The target was the AP complex subunit sigma: MQFMLLFSRQGKLRLQKWYVPLSDKEKKKITRELVQTMLAQKPKMCSFLEWCDLKIVYKRYASLYFCCAIEDQDNELITLEIIHRYVELLDKYFGSVSNSSIVF

The starting design was an 82-residue minibinder: MSLREELERVREKYFELMERKRFQHFIGLVDKIMEVKARNGSISESELRRLLREFEREVAREMGRIRRDMERERREVVRRYQ

Structure prediction before any mutation:
Amino acid sequence: MQFMLLFSRQGKLRLQKWYVPLSDKEKKKITRELVQTMLAQKPKMCSFLEWCDLKIVYKRYASLYFCCAIEDQDNELITLEIIHRYVELLDKYFGSVSNSSIVF
Amino acid sequence: MSLREELERVREKYFELMERKRFQHFIGLVDKIMEVKARNGSISESELRRLLREFEREVAREMGRIRRDMERERREVVRRYQ
């Protein structure tokens, strides 16, 4: 696992976690390029992308994208399962907060 | 600032807090999975399911706490406009 990003459908980065020692400049460059690439793609059932020698596992939920960059030795199916579970929890707890205006 | 505007600010504050805390809990889940894999070479389906259940419980507990805090703050705002 190299990093995790949560960003909006408009391309605004909301949250990030980095496991690799990169400069802020490198992180911003990667984020900008990856977000643009992902927003250009058509949605599909199996949310997998190869990008710049990384495997990207991602899921779109409402107005949000959640993605994880994994290495070749990492298990894509386990990564997809935990992302699925995170997204299901968004559904569960989003309904218990007032939803009169905003979807994530 | 109107009552409506104050209540919208409270909602936005707690909505963003919930987003951050859910993400922090997810980071914790990922870190635990990585620790198991580093120690054992892999993670079994039963261990993964156990970690997922723990993650859900922790998120539910914290979301409940944050929602109660939000409702308390909303009541305080309403009281100031009475």

The site spanned strands and helices of the target. Binder helix 1 lay across a largely nonpolar surface that included target M4, L15, F66, I82, Y86 and F94, while helix 2 followed target I78, R85, L89 and Y93. All structures and binding outcomes described here were estimated by computation, and none was measured. Each mutant was compared with its parent, the best design up to that point.

## Mutant 1: R11→K, F23→M

With R11→K and F23→M, the binder was predicted to bind far less tightly. F23 had rested against target L15, Q16, K17 and F66, whereas R11 only grazed the target. Losing the aromatic ring was the likelier cause, but the replacements were not separated and the mutant could not be placed reliably.

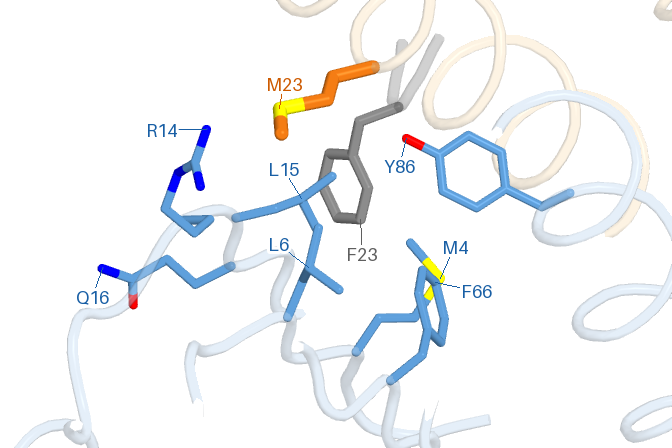
F23→M near target L15, Q16 and F66, with the old side chain gray, the new one orange and target residues blue. Each close-up shows one of several predicted models, with close polar atoms joined by dashes; the text follows the consensus of the predictions, so the two can differ.

## Mutant 2: F15→L, E56→D

For predicted binding, F15→L with E56→D was harmful. The leucine kept target V97 but lost F94, and the shorter aspartate kept the salt bridge to target R85 but lost L89. Either loss of packing may have mattered.

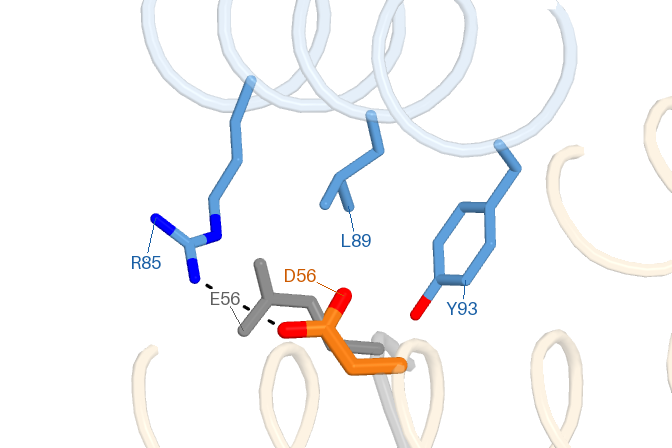
E56→D beside target R85, L89 and Y93.

## Mutant 3: L29→A, L52→A

The computed verdict on L29→A with L52→A was greatly reduced binding. L29 had covered target I82, and L52 had leaned on target R85. No reliable complex emerged, but two methyl groups probably could not fill the space the leucines left.

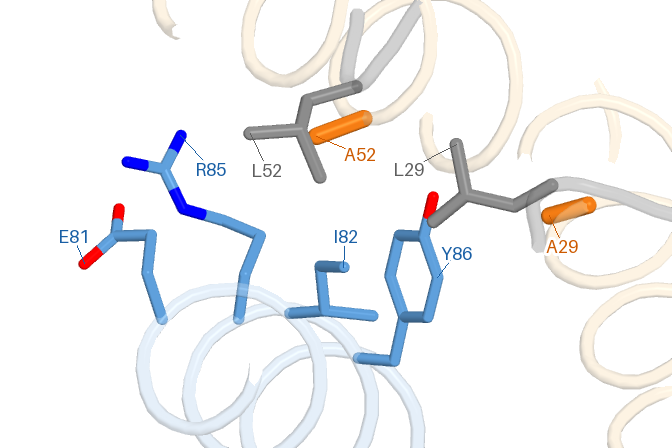
L29→A and L52→A near target I82 and R85.

## Mutant 4: F15→W, E56→M

The model suggested that F15→W with E56→M lowered affinity. Tryptophan found no lasting contact where phenylalanine had met target F94 and V97. Methionine still reached target L89 but, being neutral, gave up the salt bridge to R85. Either change could have been responsible.

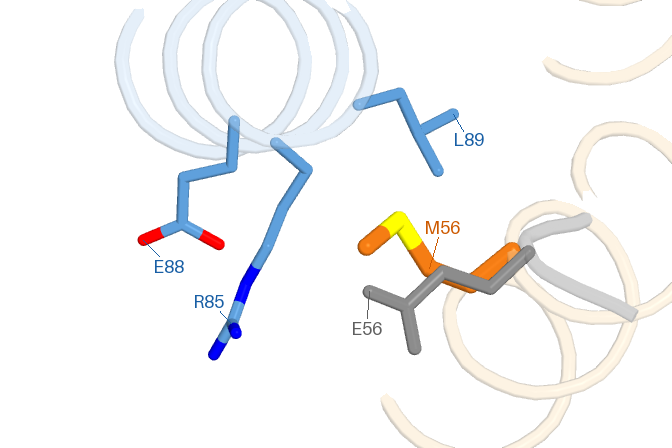
E56→M beside target R85, E88 and L89.

## Mutant 5: R67→Q

The R67→Q mutant was expected to keep roughly the parent's affinity, and was not adopted. Both side chains merely brushed target S96, suggesting a peripheral position. Binder F15 lost its packing against target V97 without evident cost.

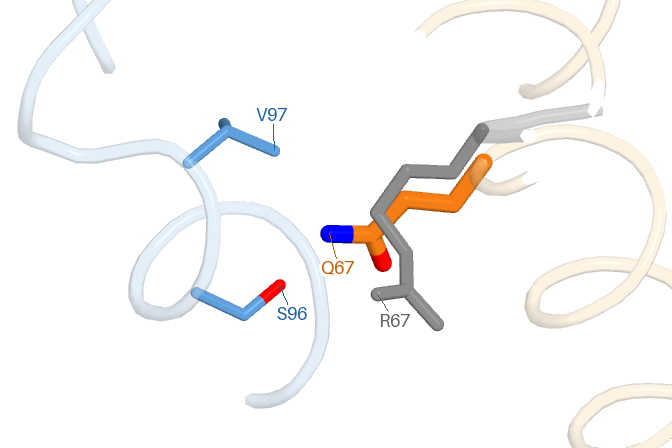
R67→Q near target S96 and V97.

## Mutant 6: R11→W, R20→Q

With R11→W and R20→Q, the modelled binder held the target less tightly. Tryptophan lost the faint contact of R11 with target S98 and S101, while position 20 still grazed target L15. Binder F15 again parted from target V97, but that had been tolerated before, so the contacts offered little explanation.

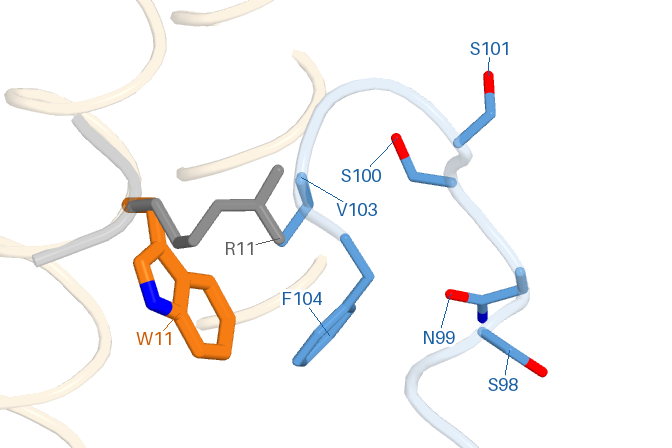
R11→W near target S98, S101 and F104.

## Mutant 7: H25→D

For predicted binding, H25→D was essentially inconsequential, and the parent stood. Neither residue engaged the target steadily, which probably explained why the added charge was tolerated.

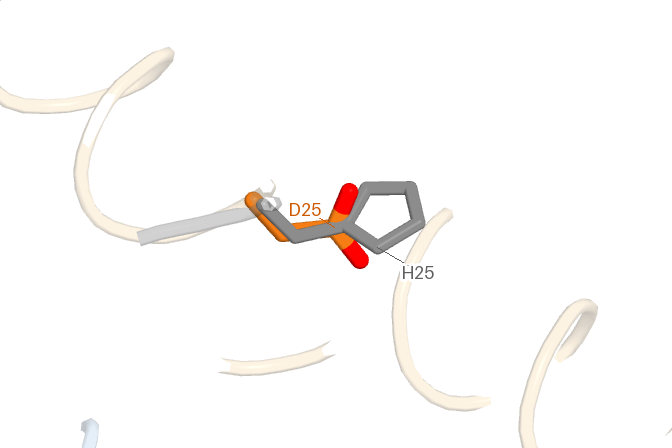
H25→D, with no target residue near enough to be drawn.

## Mutant 8: I27→S, R74→L

The computed verdict on I27→S with R74→L was much weaker binding. I27 had packed against target M4 and K17, which the small, polar serine scarcely reached, and binder E19 lost target L15. These losses plausibly outweighed the new contact between L74 and target I102.

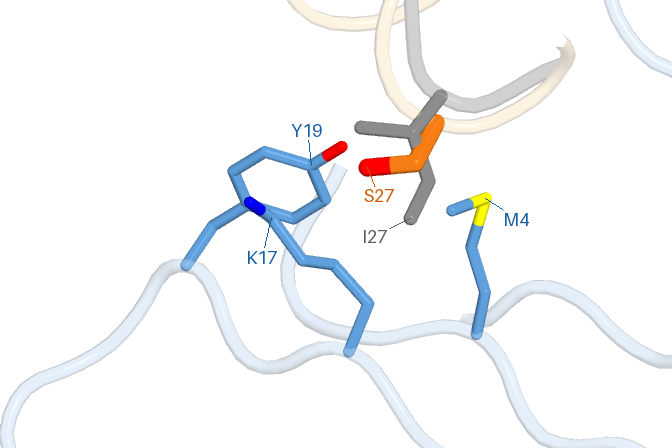
I27→S beside target M4, K17 and Y19.

## Mutant 9: R22→S, F55→L

The model suggested that R22→S with F55→L raised affinity, and this mutant became the parent. Position 22 exchanged packing against target L90 for a hydrogen bond to target Y86, while L55 preserved the contact with target L89. The backbone of binder F23 also bonded to Y86, and binder M18 reached target F94. Smaller side chains may have let the helices settle around the tyrosine and satisfy its hydroxyl, though neither replacement was tested alone.

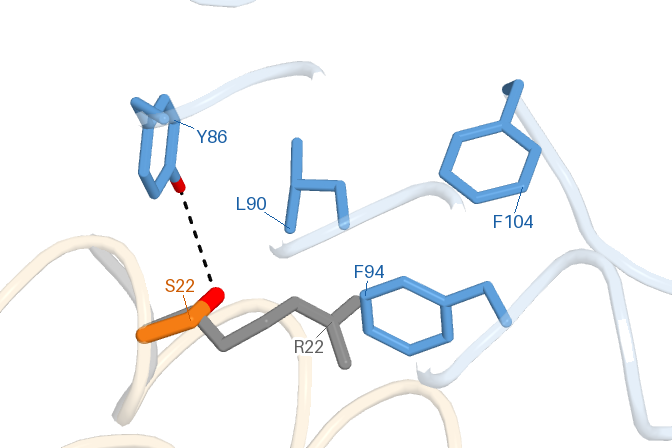
R22→S among target Y86, L90 and F94.

## Mutant 10: I27→V

The I27→V mutant was expected to bind about as well as the parent, and was set aside. Valine, also branched and nonpolar, retained target M4 and K17. That apparently sufficed, although binder F23 and F26 both lost target F66.

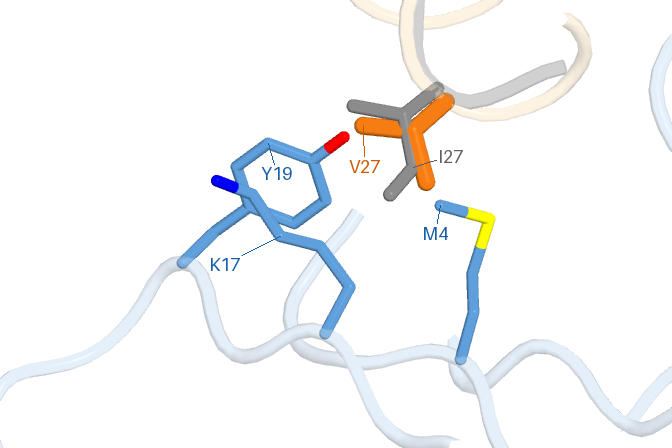
I27→V beside target M4, K17 and Y19.

## Mutant 11: F26→M

With F26→M, the binder was predicted to bind less tightly. Methionine kept target M4, I82 and Y86 but lost F66. Since that contact had been dispensable in the previous mutant, the cost may have come more broadly from exchanging a wide, rigid ring for a flexible chain.

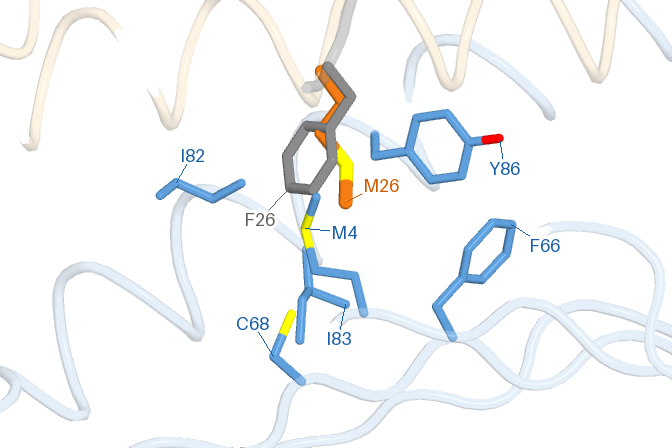
F26→M among target M4, F66, I82 and Y86.

## Mutant 12: R11→Q, L52→A

For predicted binding, R11→Q with L52→A was detrimental. L52 had spanned target E81, I82 and R85, whereas alanine only skimmed R85. New contacts, including that of Q11 with target V97, did not compensate. Both mutants carrying A52 had now fared poorly, implying a need for bulk there without proving it.

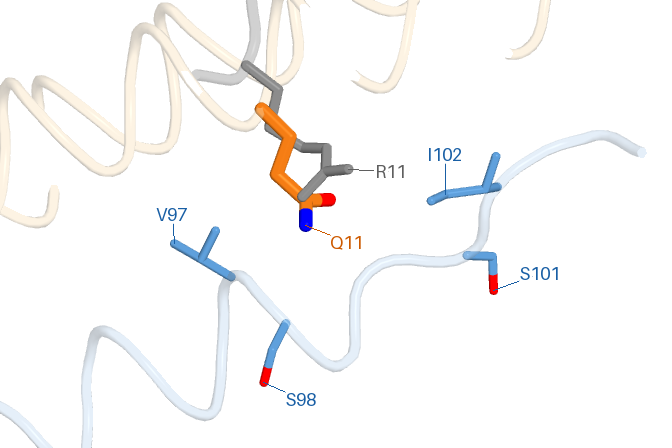
R11→Q near target V97, S98 and S101.

## Mutant 13: E45→R

The computed verdict on E45→R was improved binding, and the replacement was carried forward. Glutamate had made no stable contact, while arginine lightly touched target E81. So faint a contact explained little, but a positive charge in place of a negative one may have suited the nearby carboxylate.

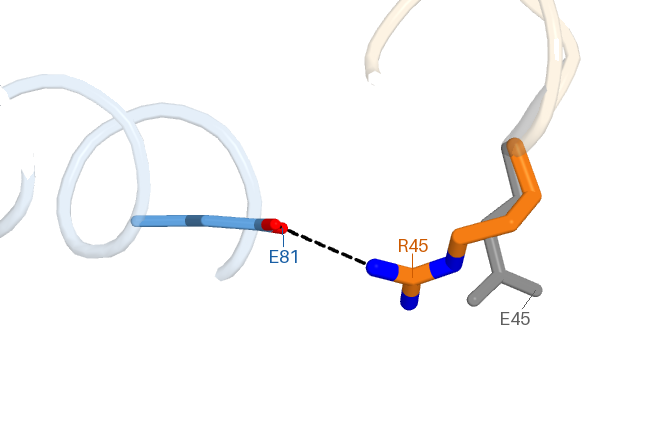
E45→R near target E81.

## Mutant 14: F15→S

The model suggested that F15→S left affinity lower than before. The parent's ring lay against target F94 and S98, whereas serine held no steady contact. The loss of nonpolar packing was the probable cause.

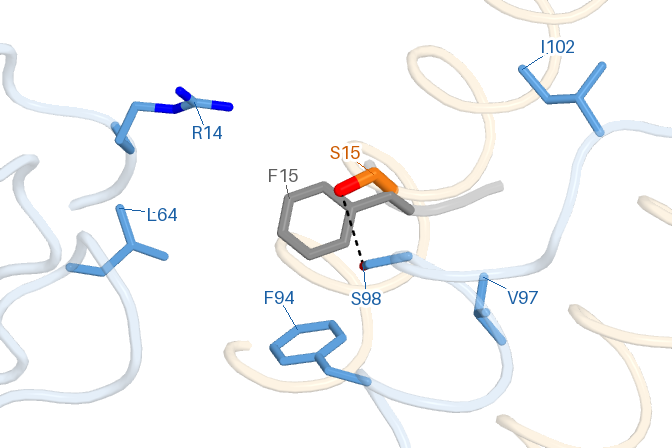
F15→S near target F94, V97 and S98.

## Mutant 15: M34→Q

The M34→Q mutant was expected to roughly match the parent's affinity, and the parent was kept. Packing against target Y19 gave way to a glancing contact with target M1, while binder E56 regained its salt bridge to target R85. The methionine seemed dispensable.

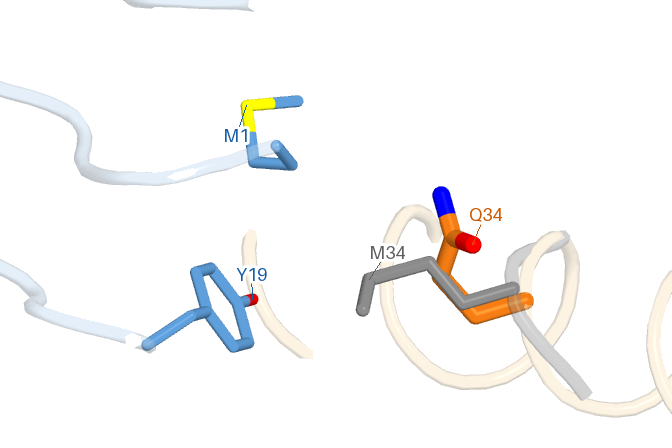
M34→Q beside target M1 and Y19.

## Mutant 16: R67→L

With R67→L, the modelled binder held the target about as tightly, so the parent remained. A hydrogen bond to target S96 was traded for light contact with target Y93 and V97, and binder E56 again paired with target R85. Gains and losses may have balanced.

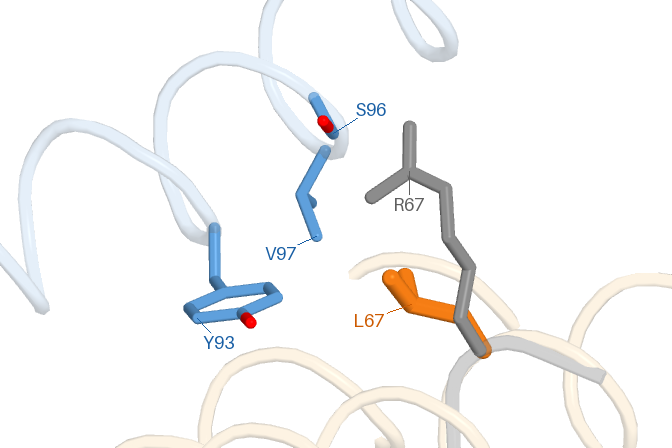
R67→L near target Y93, S96 and V97.

## Mutant 17: F15→L, M34→Q, R67→L

For predicted binding, combining F15→L, M34→Q and R67→L was beneficial, and all three entered the parent. Position 15 shifted from target F94 and S98 to V97. Q34 gave up target Y19 and grazed M1, while L67 lost the hydrogen bond and brushed target S96 and V97. The latter two replacements had been neutral singly, which pointed to F15→L or a joint effect, but the contacts did not clearly explain the gain.

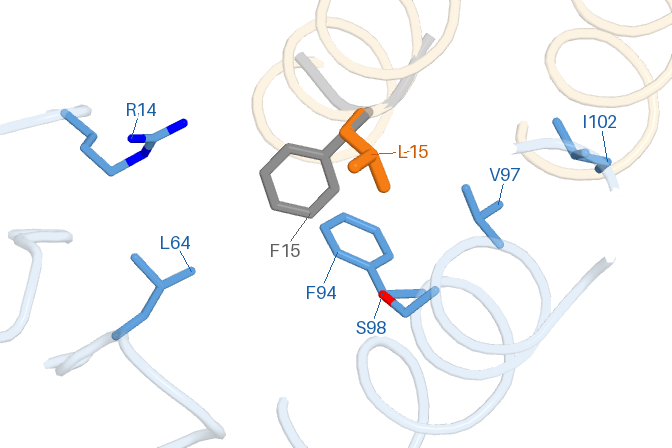
F15→L near target F94, V97 and S98.

## Mutant 18: F26→M, K37→Q

The computed verdict on F26→M with K37→Q was reduced binding. F26 had filled a pocket of target M4, F66, C68, I82, I83 and Y86, of which methionine kept only I82 and Y86. Position 37 merely moved a faint contact from target D74 to I78. Given its effect alone, F26→M was the likely cause.

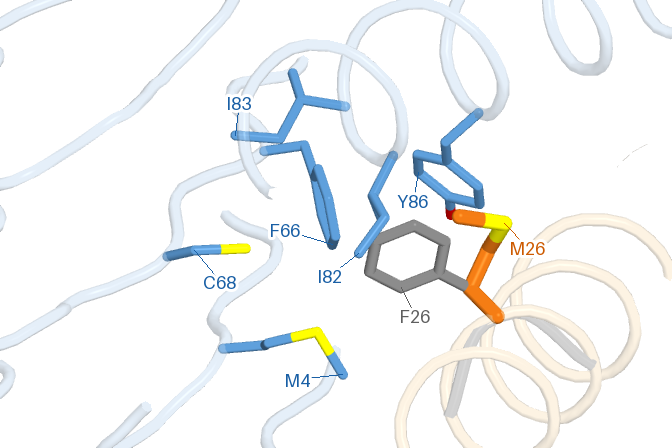
F26→M among target M4, F66, C68, I82, I83 and Y86.

## Mutant 19: E19→V, I33→W, M63→H

The model suggested that E19→V, I33→W and M63→H together left affinity about where it was, and they were not retained. Valine lost the salt bridge to target R14 and the packing around it, lying instead against target F94 and F104. W33 extended from target I82 to I78 and T79, and H63 stayed on target Y93. The added packing, with a new salt bridge from binder E56 to target K92, may have offset the losses.

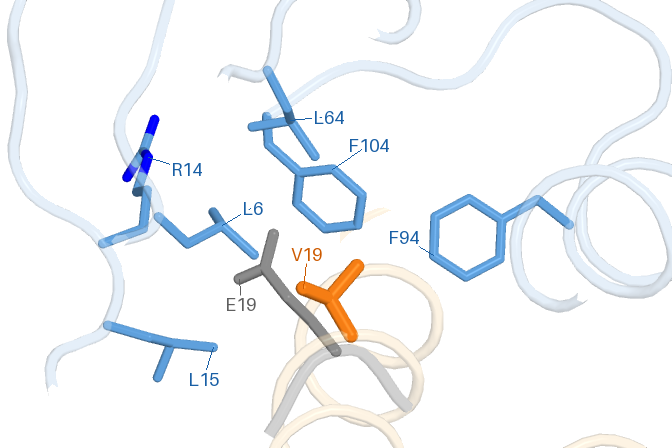
E19→V near target R14, F94 and F104.

## The resulting design

Mutant 17 was the best overall, carrying F15→L, R22→S, M34→Q, E45→R, F55→L and R67→L. Its interface was modelled with confidence, and its predicted binding was far better than that of the starting design.

Its sequence was: MSLREELERVREKYLELMERKSFQHFIGLVDKIQEVKARNGSISRSELRRLLRELEREVAREMGRILRDMERERREVVRRYQ

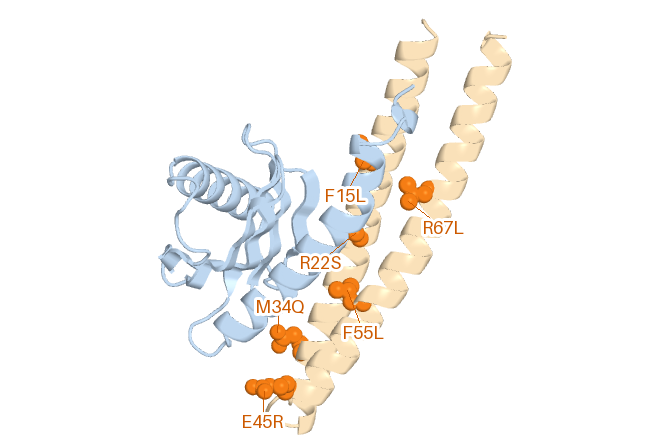
The whole final complex, with the target pale blue, the binder pale orange and side chains that differ from the start as orange spheres.

The predictions favored an aromatic core on binder helix 1, with F23 against the target's strands and F26 in the pocket between target F66 and Y86. Around it they favored branched nonpolar residues: isoleucine or valine at 27, and leucine at 29 and 52. Serine at 22, bonded to target Y86, did well together with leucine at 55, as did leucine at 15 together with Q34 and L67. Arginine was preferred to glutamate at 45, near target E81, and the best design kept salt bridges from E19 to target R14 and from E56 to target R85.

Binder positions 25, 34 and 67 tolerated the replacements tried. The predictions argued directly against methionine at 26 and serine at 15 and, on the weaker evidence of paired replacements, against removing the ring at 23, cutting 27, 29 or 52 down to serine or alanine, placing tryptophan at 11 or 15, and shortening or neutralizing E56.